Target, bacterial guanyl-specific ribonuclease Sa: MLAAGALAVTPGWARGPAIQDVGSVALAELPSEAQTTDRLIRAGGPFPYPKDGTVFGNRERLLPIKPRGHYREYTVKTPGARDRGARRIVCGGRPPTRPETCFYTGDHYASFRRIVY

Starting antibody Fv: VH: EVTLKESGPALVKPTQTLTLTCTFSGFSLSTEELTVGWIRQPPGKALEWLANISPDDIKLYNPSLKNRLTISKDTSKNQVVLTMTNMDPVDTATYYCARGFTIENAVWGQGTMVTVSS VL: DIQMTQSPSSLSASVGDRVTITCLASEDIDENLAWYQQKPGKAPKLLIYAADFLKSGVPSRFSGSGSGTDYTLTISSLQPEDFATYYCQQSGGRSVTFGGGTKVEIK

Predicted starting complex, target first:
Amino acid sequence: MLAAGALAVTPGWARGPAIQDVGSVALAELPSEAQTTDRLIRAGGPFPYPKDGTVFGNRERLLPIKPRGHYREYTVKTPGARDRGARRIVCGGRPPTRPETCFYTGDHYASFRRIVY
Amino acid sequence: EVTLKESGPALVKPTQTLTLTCTFSGFSLSTEELTVGWIRQPPGKALEWLANISPDDIKLYNPSLKNRLTISKDTSKNQVVLTMTNMDPVDTATYYCARGFTIENAVWGQGTMVTVSS
Amino acid sequence: DIQMTQSPSSLSASVGDRVTITCLASEDIDENLAWYQQKPGKAPKLLIYAADFLKSGVPSRFSGSGSGTDYTLTISSLQPEDFATYYCQQSGGRSVTFGGGTKVEIK
């Protein structure tokens, strides 16, 4: 009872999704602003938004679970928006200019797709 | 081999506008994937960042100087240009251009000395 | 704007000494920090990026460490060619800021 019921949140939730279980999208199929952000990440900034290049916590565990500091977030400009909008790229791995994996969100971290290059 | 060379006047009078040009050799600026910036160094003093321009024309300026600075690129001449208005003797410095200067691929020009005096 | 306080401003050391230079950022810069070496009359030369990554071709006696606001450059055994001025550089915001520099001189 306790073990089965208490562990209904599976080992997968505790460890986060495997990378292959996160959907994917080609970089070329993303908005041109995402392609610009990808180039700026690889160029090492400086970035136009204050939060760009800061640690992303992955608190909702929608990405593979990694030590704190593994993921960094970057703004993808929404044309016409006066604020950051909802579009982001999140990359993991070090150095930040050659990340292991990057993910795109169009909905302010509510869902992600892995960027395929 | 990628190289950068700064060019412009060695002497400028107070209140005049300084125009500096960074010319790239060994590659085309139209294919450059890295950010280009300008940095200055007054004699015997620390480095001071002035401005950046990204391949996608995103421009950032030192907030303390932003009303005096304009950065642009001219891919047809393979150049990045910095303009600084209302020059003053305190602006006397060596001016450097650099690309990728915050990452492992940093390349700097040799610098050009600009003296501002009457 | 992010301020970088670099210390010491100068130091004297002998060949073989361990040298430590520190930079304190006015706010968390998330390891967006580089270290440069500059010799008189020359452009700065990158040593370390992303706080602790050694640039290719830089001797392994150079190392970087730190996180948050506190960062350190260490030269484990000073060599004659290491007498120079060293600068930290942050790029963790919308601007780039250099530290005031540390001149390393022969004792």

The site on the target comprised a helix (Thr36 to Ala43), the following loop (Gly44 to Val55), Arg72 on a strand, and a second loop (Arg94 to Arg98). Numbering is sequential along each chain, and antibody residues are marked heavy or light. All structures were computer models, and effects on binding were predicted from them rather than measured.

## Mutant 1: light R94Q

The calculation favored light R94Q in CDR-L3, and this mutant became the current lead. Like arginine, glutamine hydrogen-bonded to the backbone of target Pro48 and lay against Pro48, Tyr49 and Pro50, suggesting that the charge was dispensable. Elsewhere, heavy Ile58 reached target Leu40, while heavy Glu104 lost a hydrogen bond to target Thr97.

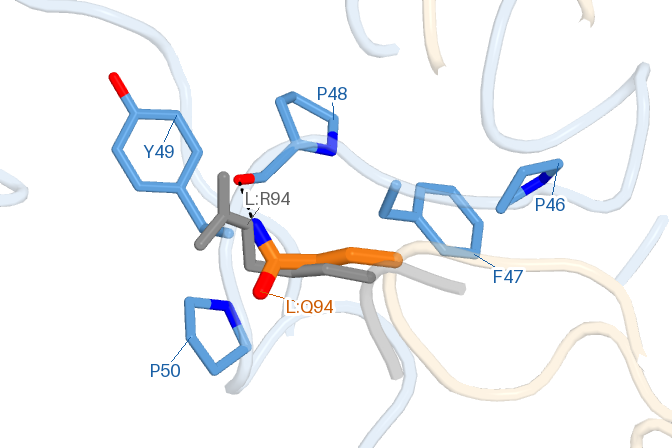
Light R94Q beside target Pro46 to Pro50, with the old side chain gray, the new one orange and target residues blue. Dashes in these pictures mark polar contacts in a single prediction; the discussion ignores those that don't recur across predictions.

## Mutant 2: light S91N

Light S91N, also in CDR-L3, was strongly disfavored. Serine had only grazed target Gly44 and Pro46, and the mutant could not be modelled reliably on the target. There may have been too little room for an amide.

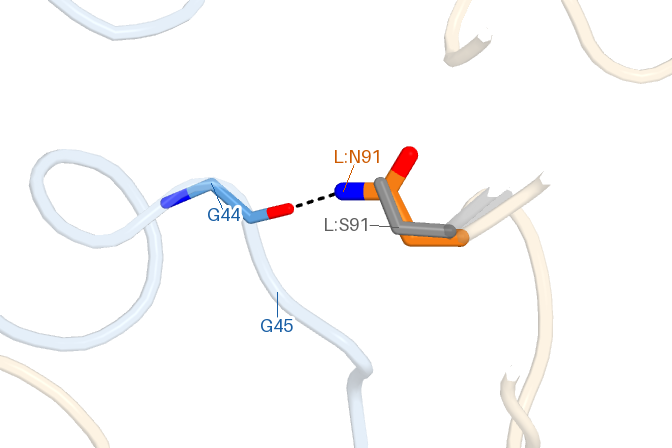
Light S91N with target Gly44 and Gly45.

## Mutant 3: light D30Y

The CDR-L1 replacement light D30Y was favored and carried forward. The backbone hydrogen bond to target Arg72 persisted, and tyrosine added contacts with Thr54 and Val55. Its ring probably covered their methyl groups better than a short, charged aspartate could.

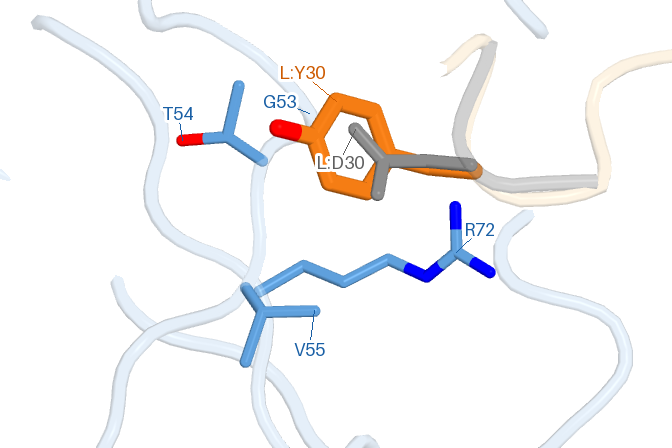
Light D30Y near target Thr54, Val55 and Arg72.

## Mutant 4: light Y30L

Relative to the current lead, light Y30L was disfavored. Leucine kept the contacts with target Thr54 and Arg72 but missed Val55, suggesting that tyrosine's reach mattered beyond simple hydrophobicity.

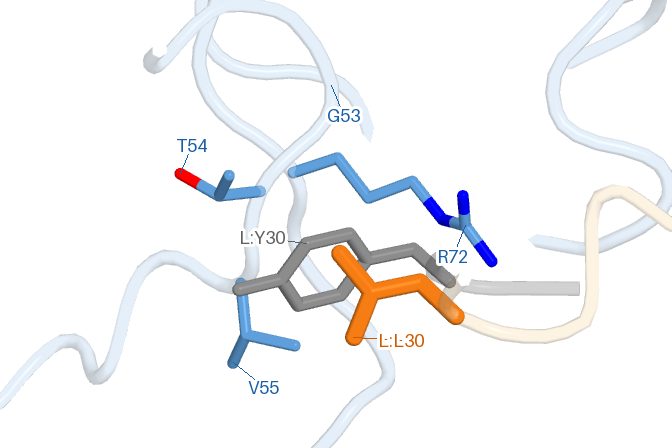
Light Y30L near target Thr54, Val55 and Arg72.

## Mutant 5: heavy L60V

The calculation strongly disfavored heavy L60V in CDR-H2. Leucine had rested on target Pro46 and Phe47, whereas the shorter valine reached only Pro46. Heavy Ile58 also parted from target Leu40, so reduced nonpolar packing was the likely cost.

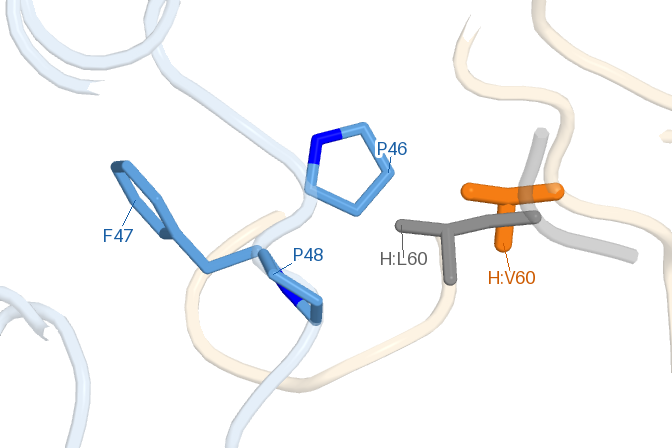
Heavy L60V with target Pro46, Phe47 and Pro48.

## Mutant 6: heavy P55W

Heavy P55W in CDR-H2 was disfavored by a wide margin. Proline had lightly touched target Arg39, and tryptophan yielded no dependable model of the complex. The indole may have crowded the helix, or the antibody loop may have needed proline's rigidity.

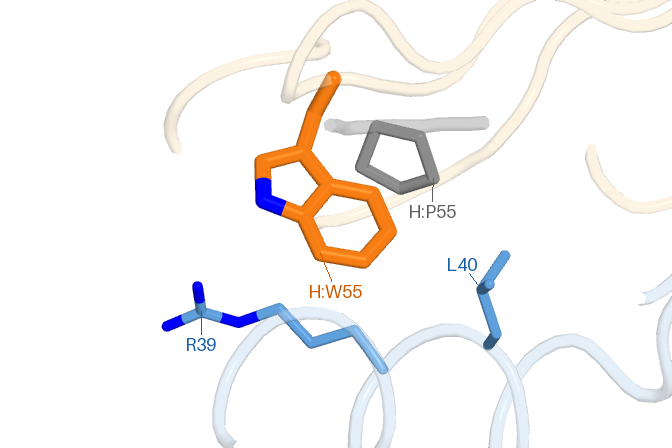
Heavy P55W beside target Arg39 and Leu40.

## Mutant 7: light A50F

Light A50F in CDR-L2 was favored and joined the current lead. Phenylalanine preserved the backbone hydrogen bond to target Arg94 and added packing against Pro95 and Pro96. Aromatic faces pair well with proline rings, which plausibly outweighed a lost hydrogen bond from heavy Thr102 to the target Ala43 backbone.

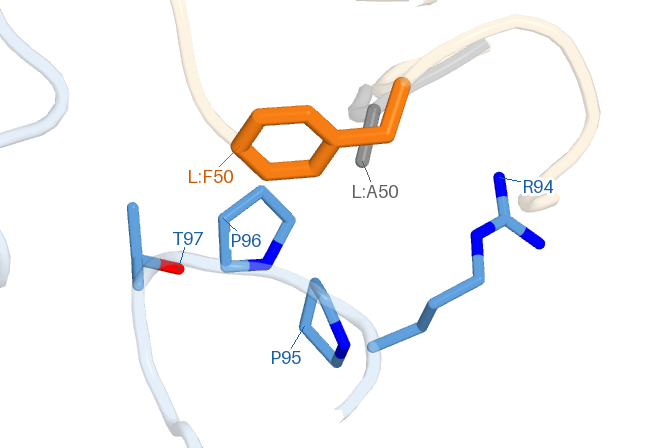
Light A50F with target Arg94 to Thr97.

## Mutant 8: heavy D56E

In CDR-H2, heavy D56E was strongly disfavored. Both acids touched target Thr36 and Arg39 and formed a salt bridge with the latter, so the local contacts did not explain the result. Elsewhere, light Glu31 switched its salt bridge from target Arg94 to Arg72.

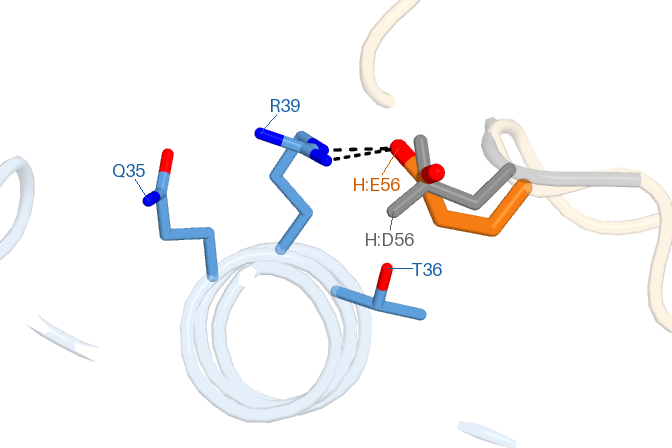
Heavy D56E beside target Gln35, Thr36 and Arg39.

## Mutant 9: light N32E

The calculation markedly disfavored light N32E in CDR-L1. Asparagine had skimmed target Gly53 and Arg72, and glutamate made similarly marginal contact with Arg72 and Pro96. It formed no salt bridge, so the penalty may have reflected an unpaired charge at the interface.

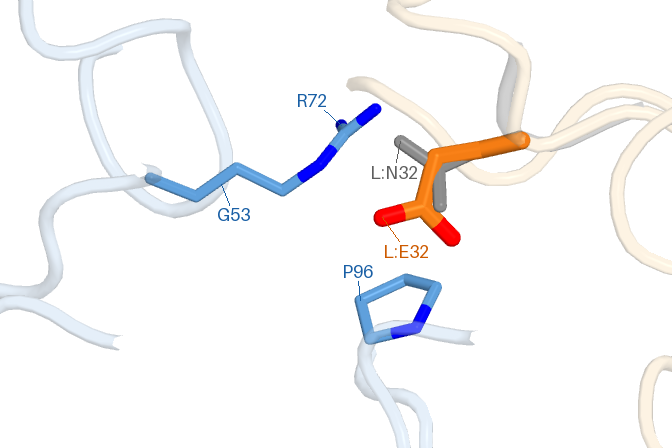
Light N32E among target Gly53, Arg72 and Pro96.

## Mutant 10: light E31L

The neighboring replacement, light E31L, was disfavored. A salt bridge with target Arg94 gave way to faint contact with Arg72 and Arg94. An acid apparently suited this basic patch better than a hydrocarbon.

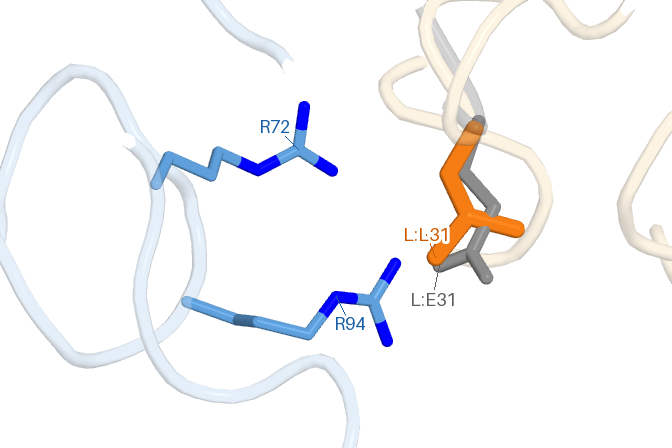
Light E31L with target Arg72 and Arg94.

## Mutant 11: light F53Q

Light F53Q in CDR-L2 was disfavored by the calculation. Phenylalanine had covered target Arg94 and Pro95, while glutamine scarcely reached Arg94. A flexible amide was probably a poor substitute for the flat ring.

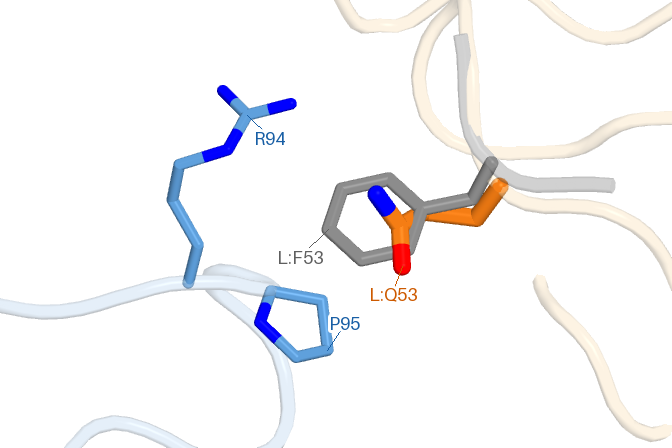
Light F53Q beside target Arg94 and Pro95.

## Mutant 12: light F50L

Light F50L was heavily disfavored. Phenylalanine had lain against target Pro95 and Pro96, but the leucine mutant could not be placed with confidence. Because alanine had been accommodated earlier, leucine's branched shape may have mattered as well as the missing ring.

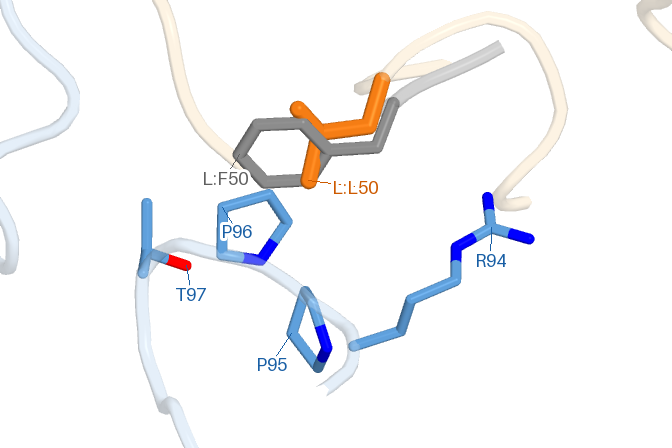
Light F50L with target Arg94 to Thr97.

## Mutant 13: light Q94S

The calculation was essentially indifferent to light Q94S, and glutamine was retained. Serine still touched target Pro48 but gave up the hydrogen bond to its backbone and the contacts with Tyr49 and Pro50. Those interactions seemed to offer little net benefit.

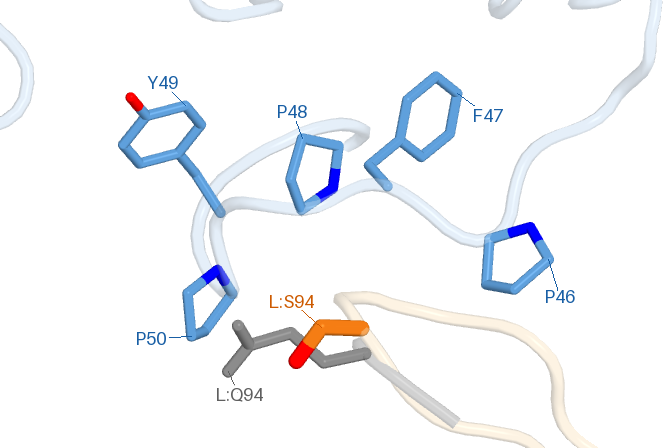
Light Q94S beside target Pro46 to Pro50.

## Mutant 14: heavy D56G

Heavy D56G was favored, and the mutant became the current lead. Glycine surrendered the salt bridge to target Arg39 and most contact with Thr36 and Arg39. However, heavy Glu33 now paired with that arginine, and heavy Pro55 settled against it. Removing the side chain may have let CDR-H2 fit the helix better, consistent with the penalty for the longer glutamate.

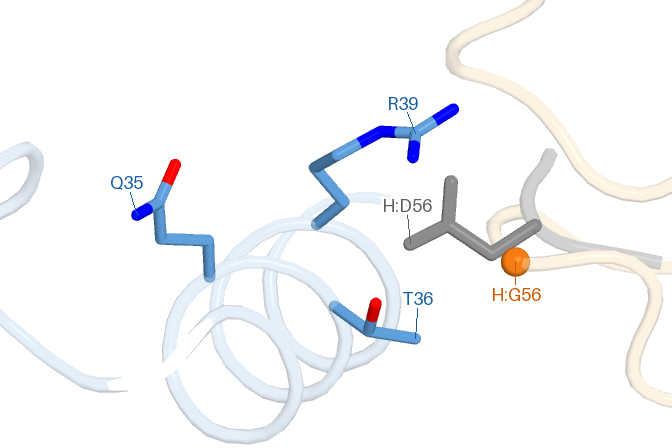
Heavy D56G beside target Gln35, Thr36 and Arg39.

## Mutant 15: heavy L60F

The calculation favored heavy L60F, which was carried forward. Phenylalanine kept leucine's contacts with target Pro46 and Phe47 and extended to Pro48. Preference thus rose with coverage of this loop, from valine through leucine to phenylalanine.

Nearby, heavy Thr102 replaced heavy Thr35 in hydrogen-bonding to the backbone of target Gly45, which light Ser91 also now contacted. Heavy Ile58 met target Leu40, while heavy Asn52 left target Pro46.

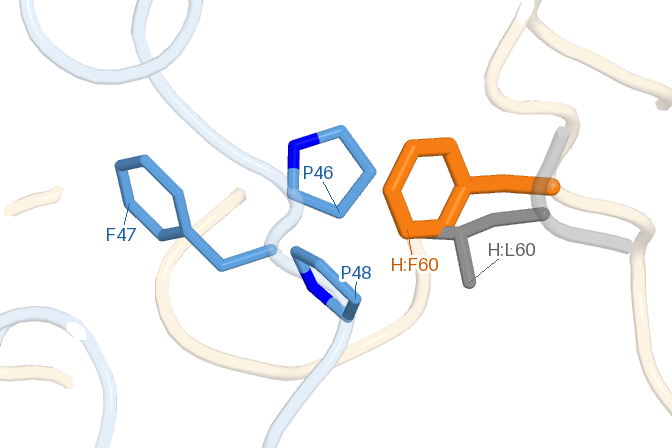
Heavy L60F with target Pro46, Phe47 and Pro48.

## Mutant 16: light F53Y

Light F53Y was neither favored nor disfavored, so phenylalanine stayed. Either ring lay against target Arg94 and Pro95, suggesting that the hydroxyl added little. Light Glu31 lost a salt bridge to target Arg72 without evident net cost.

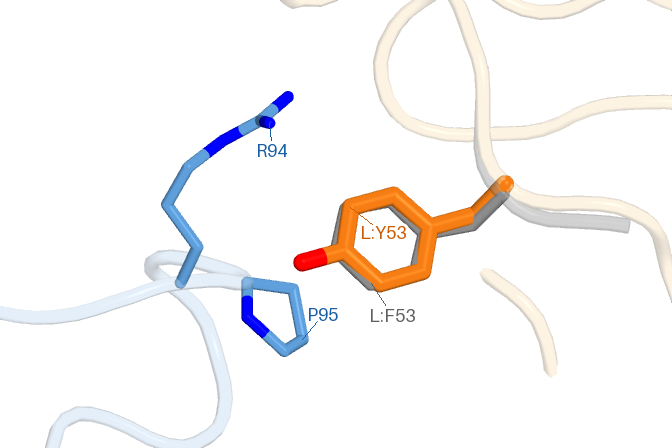
Light F53Y beside target Arg94 and Pro95.

## Mutant 17: heavy E33W

Heavy E33W in CDR-H1 made little difference to the calculation and was not kept. In the current lead, this glutamate by now only brushed target Arg39 and Ala43. Tryptophan leaned on Arg39, and heavy Pro55 reached target Leu40, but the extra packing brought no clear advantage.

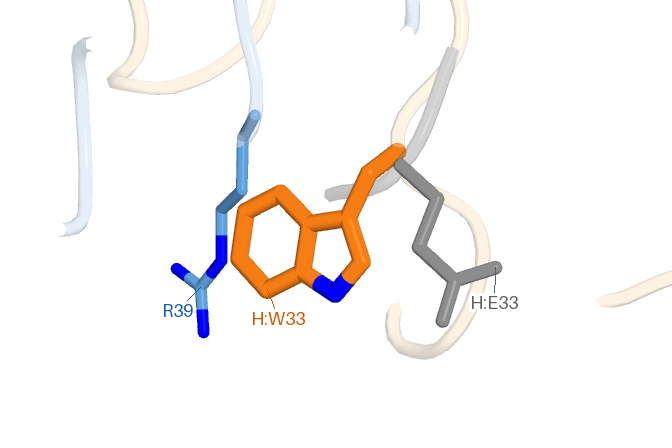
Heavy E33W with target Arg39.

## Final design

The best design overall was mutant 15, combining heavy D56G/L60F with light D30Y/A50F/R94Q. The calculation strongly favored it over the starting Fv, and its interface was predicted with confidence.

Final sequence: VH: EVTLKESGPALVKPTQTLTLTCTFSGFSLSTEELTVGWIRQPPGKALEWLANISPGDIKFYNPSLKNRLTISKDTSKNQVVLTMTNMDPVDTATYYCARGFTIENAVWGQGTMVTVSS VL: DIQMTQSPSSLSASVGDRVTITCLASEDIYENLAWYQQKPGKAPKLLIYFADFLKSGVPSRFSGSGSGTDYTLTISSLQPEDFATYYCQQSGGQSVTFGGGTKVEIK

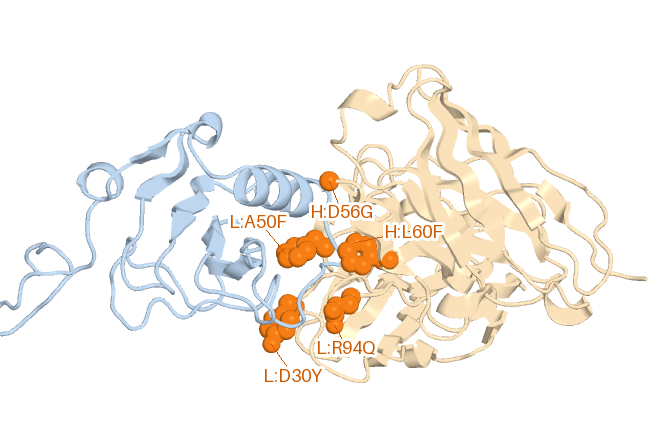
The final complex, with the target pale blue, the antibody pale orange and side chains that differ from the start as orange spheres.

## What the predictions favored

Above all, the predictions favored aromatic rings on the target's loops: heavy Phe60 on target Pro46 to Pro48, light Tyr30 on target Thr54 and Val55, and light Phe50 on target Pro95 and Pro96. At light 53, either phenylalanine or tyrosine served against target Arg94 and Pro95.

Charge preferences depended on position. Glutamate was preferred to leucine at light 31, near target Arg72 and Arg94, but glycine was preferred to either acid at heavy 56, facing target Arg39. Light 94 did best with a neutral polar side chain, glutamine or serine. The final model also included contacts from positions never varied, among them heavy Ile58 and Ile103 on the helix, and salt bridges from light Asp52 to target Arg94 and heavy Glu104 to target Arg98.

The predictions argued against exchanging the rings for smaller aliphatic or polar groups, and against enlarging heavy Pro55, heavy 56, light Asn32 or light Ser91, where compact residues appeared to fit the target best.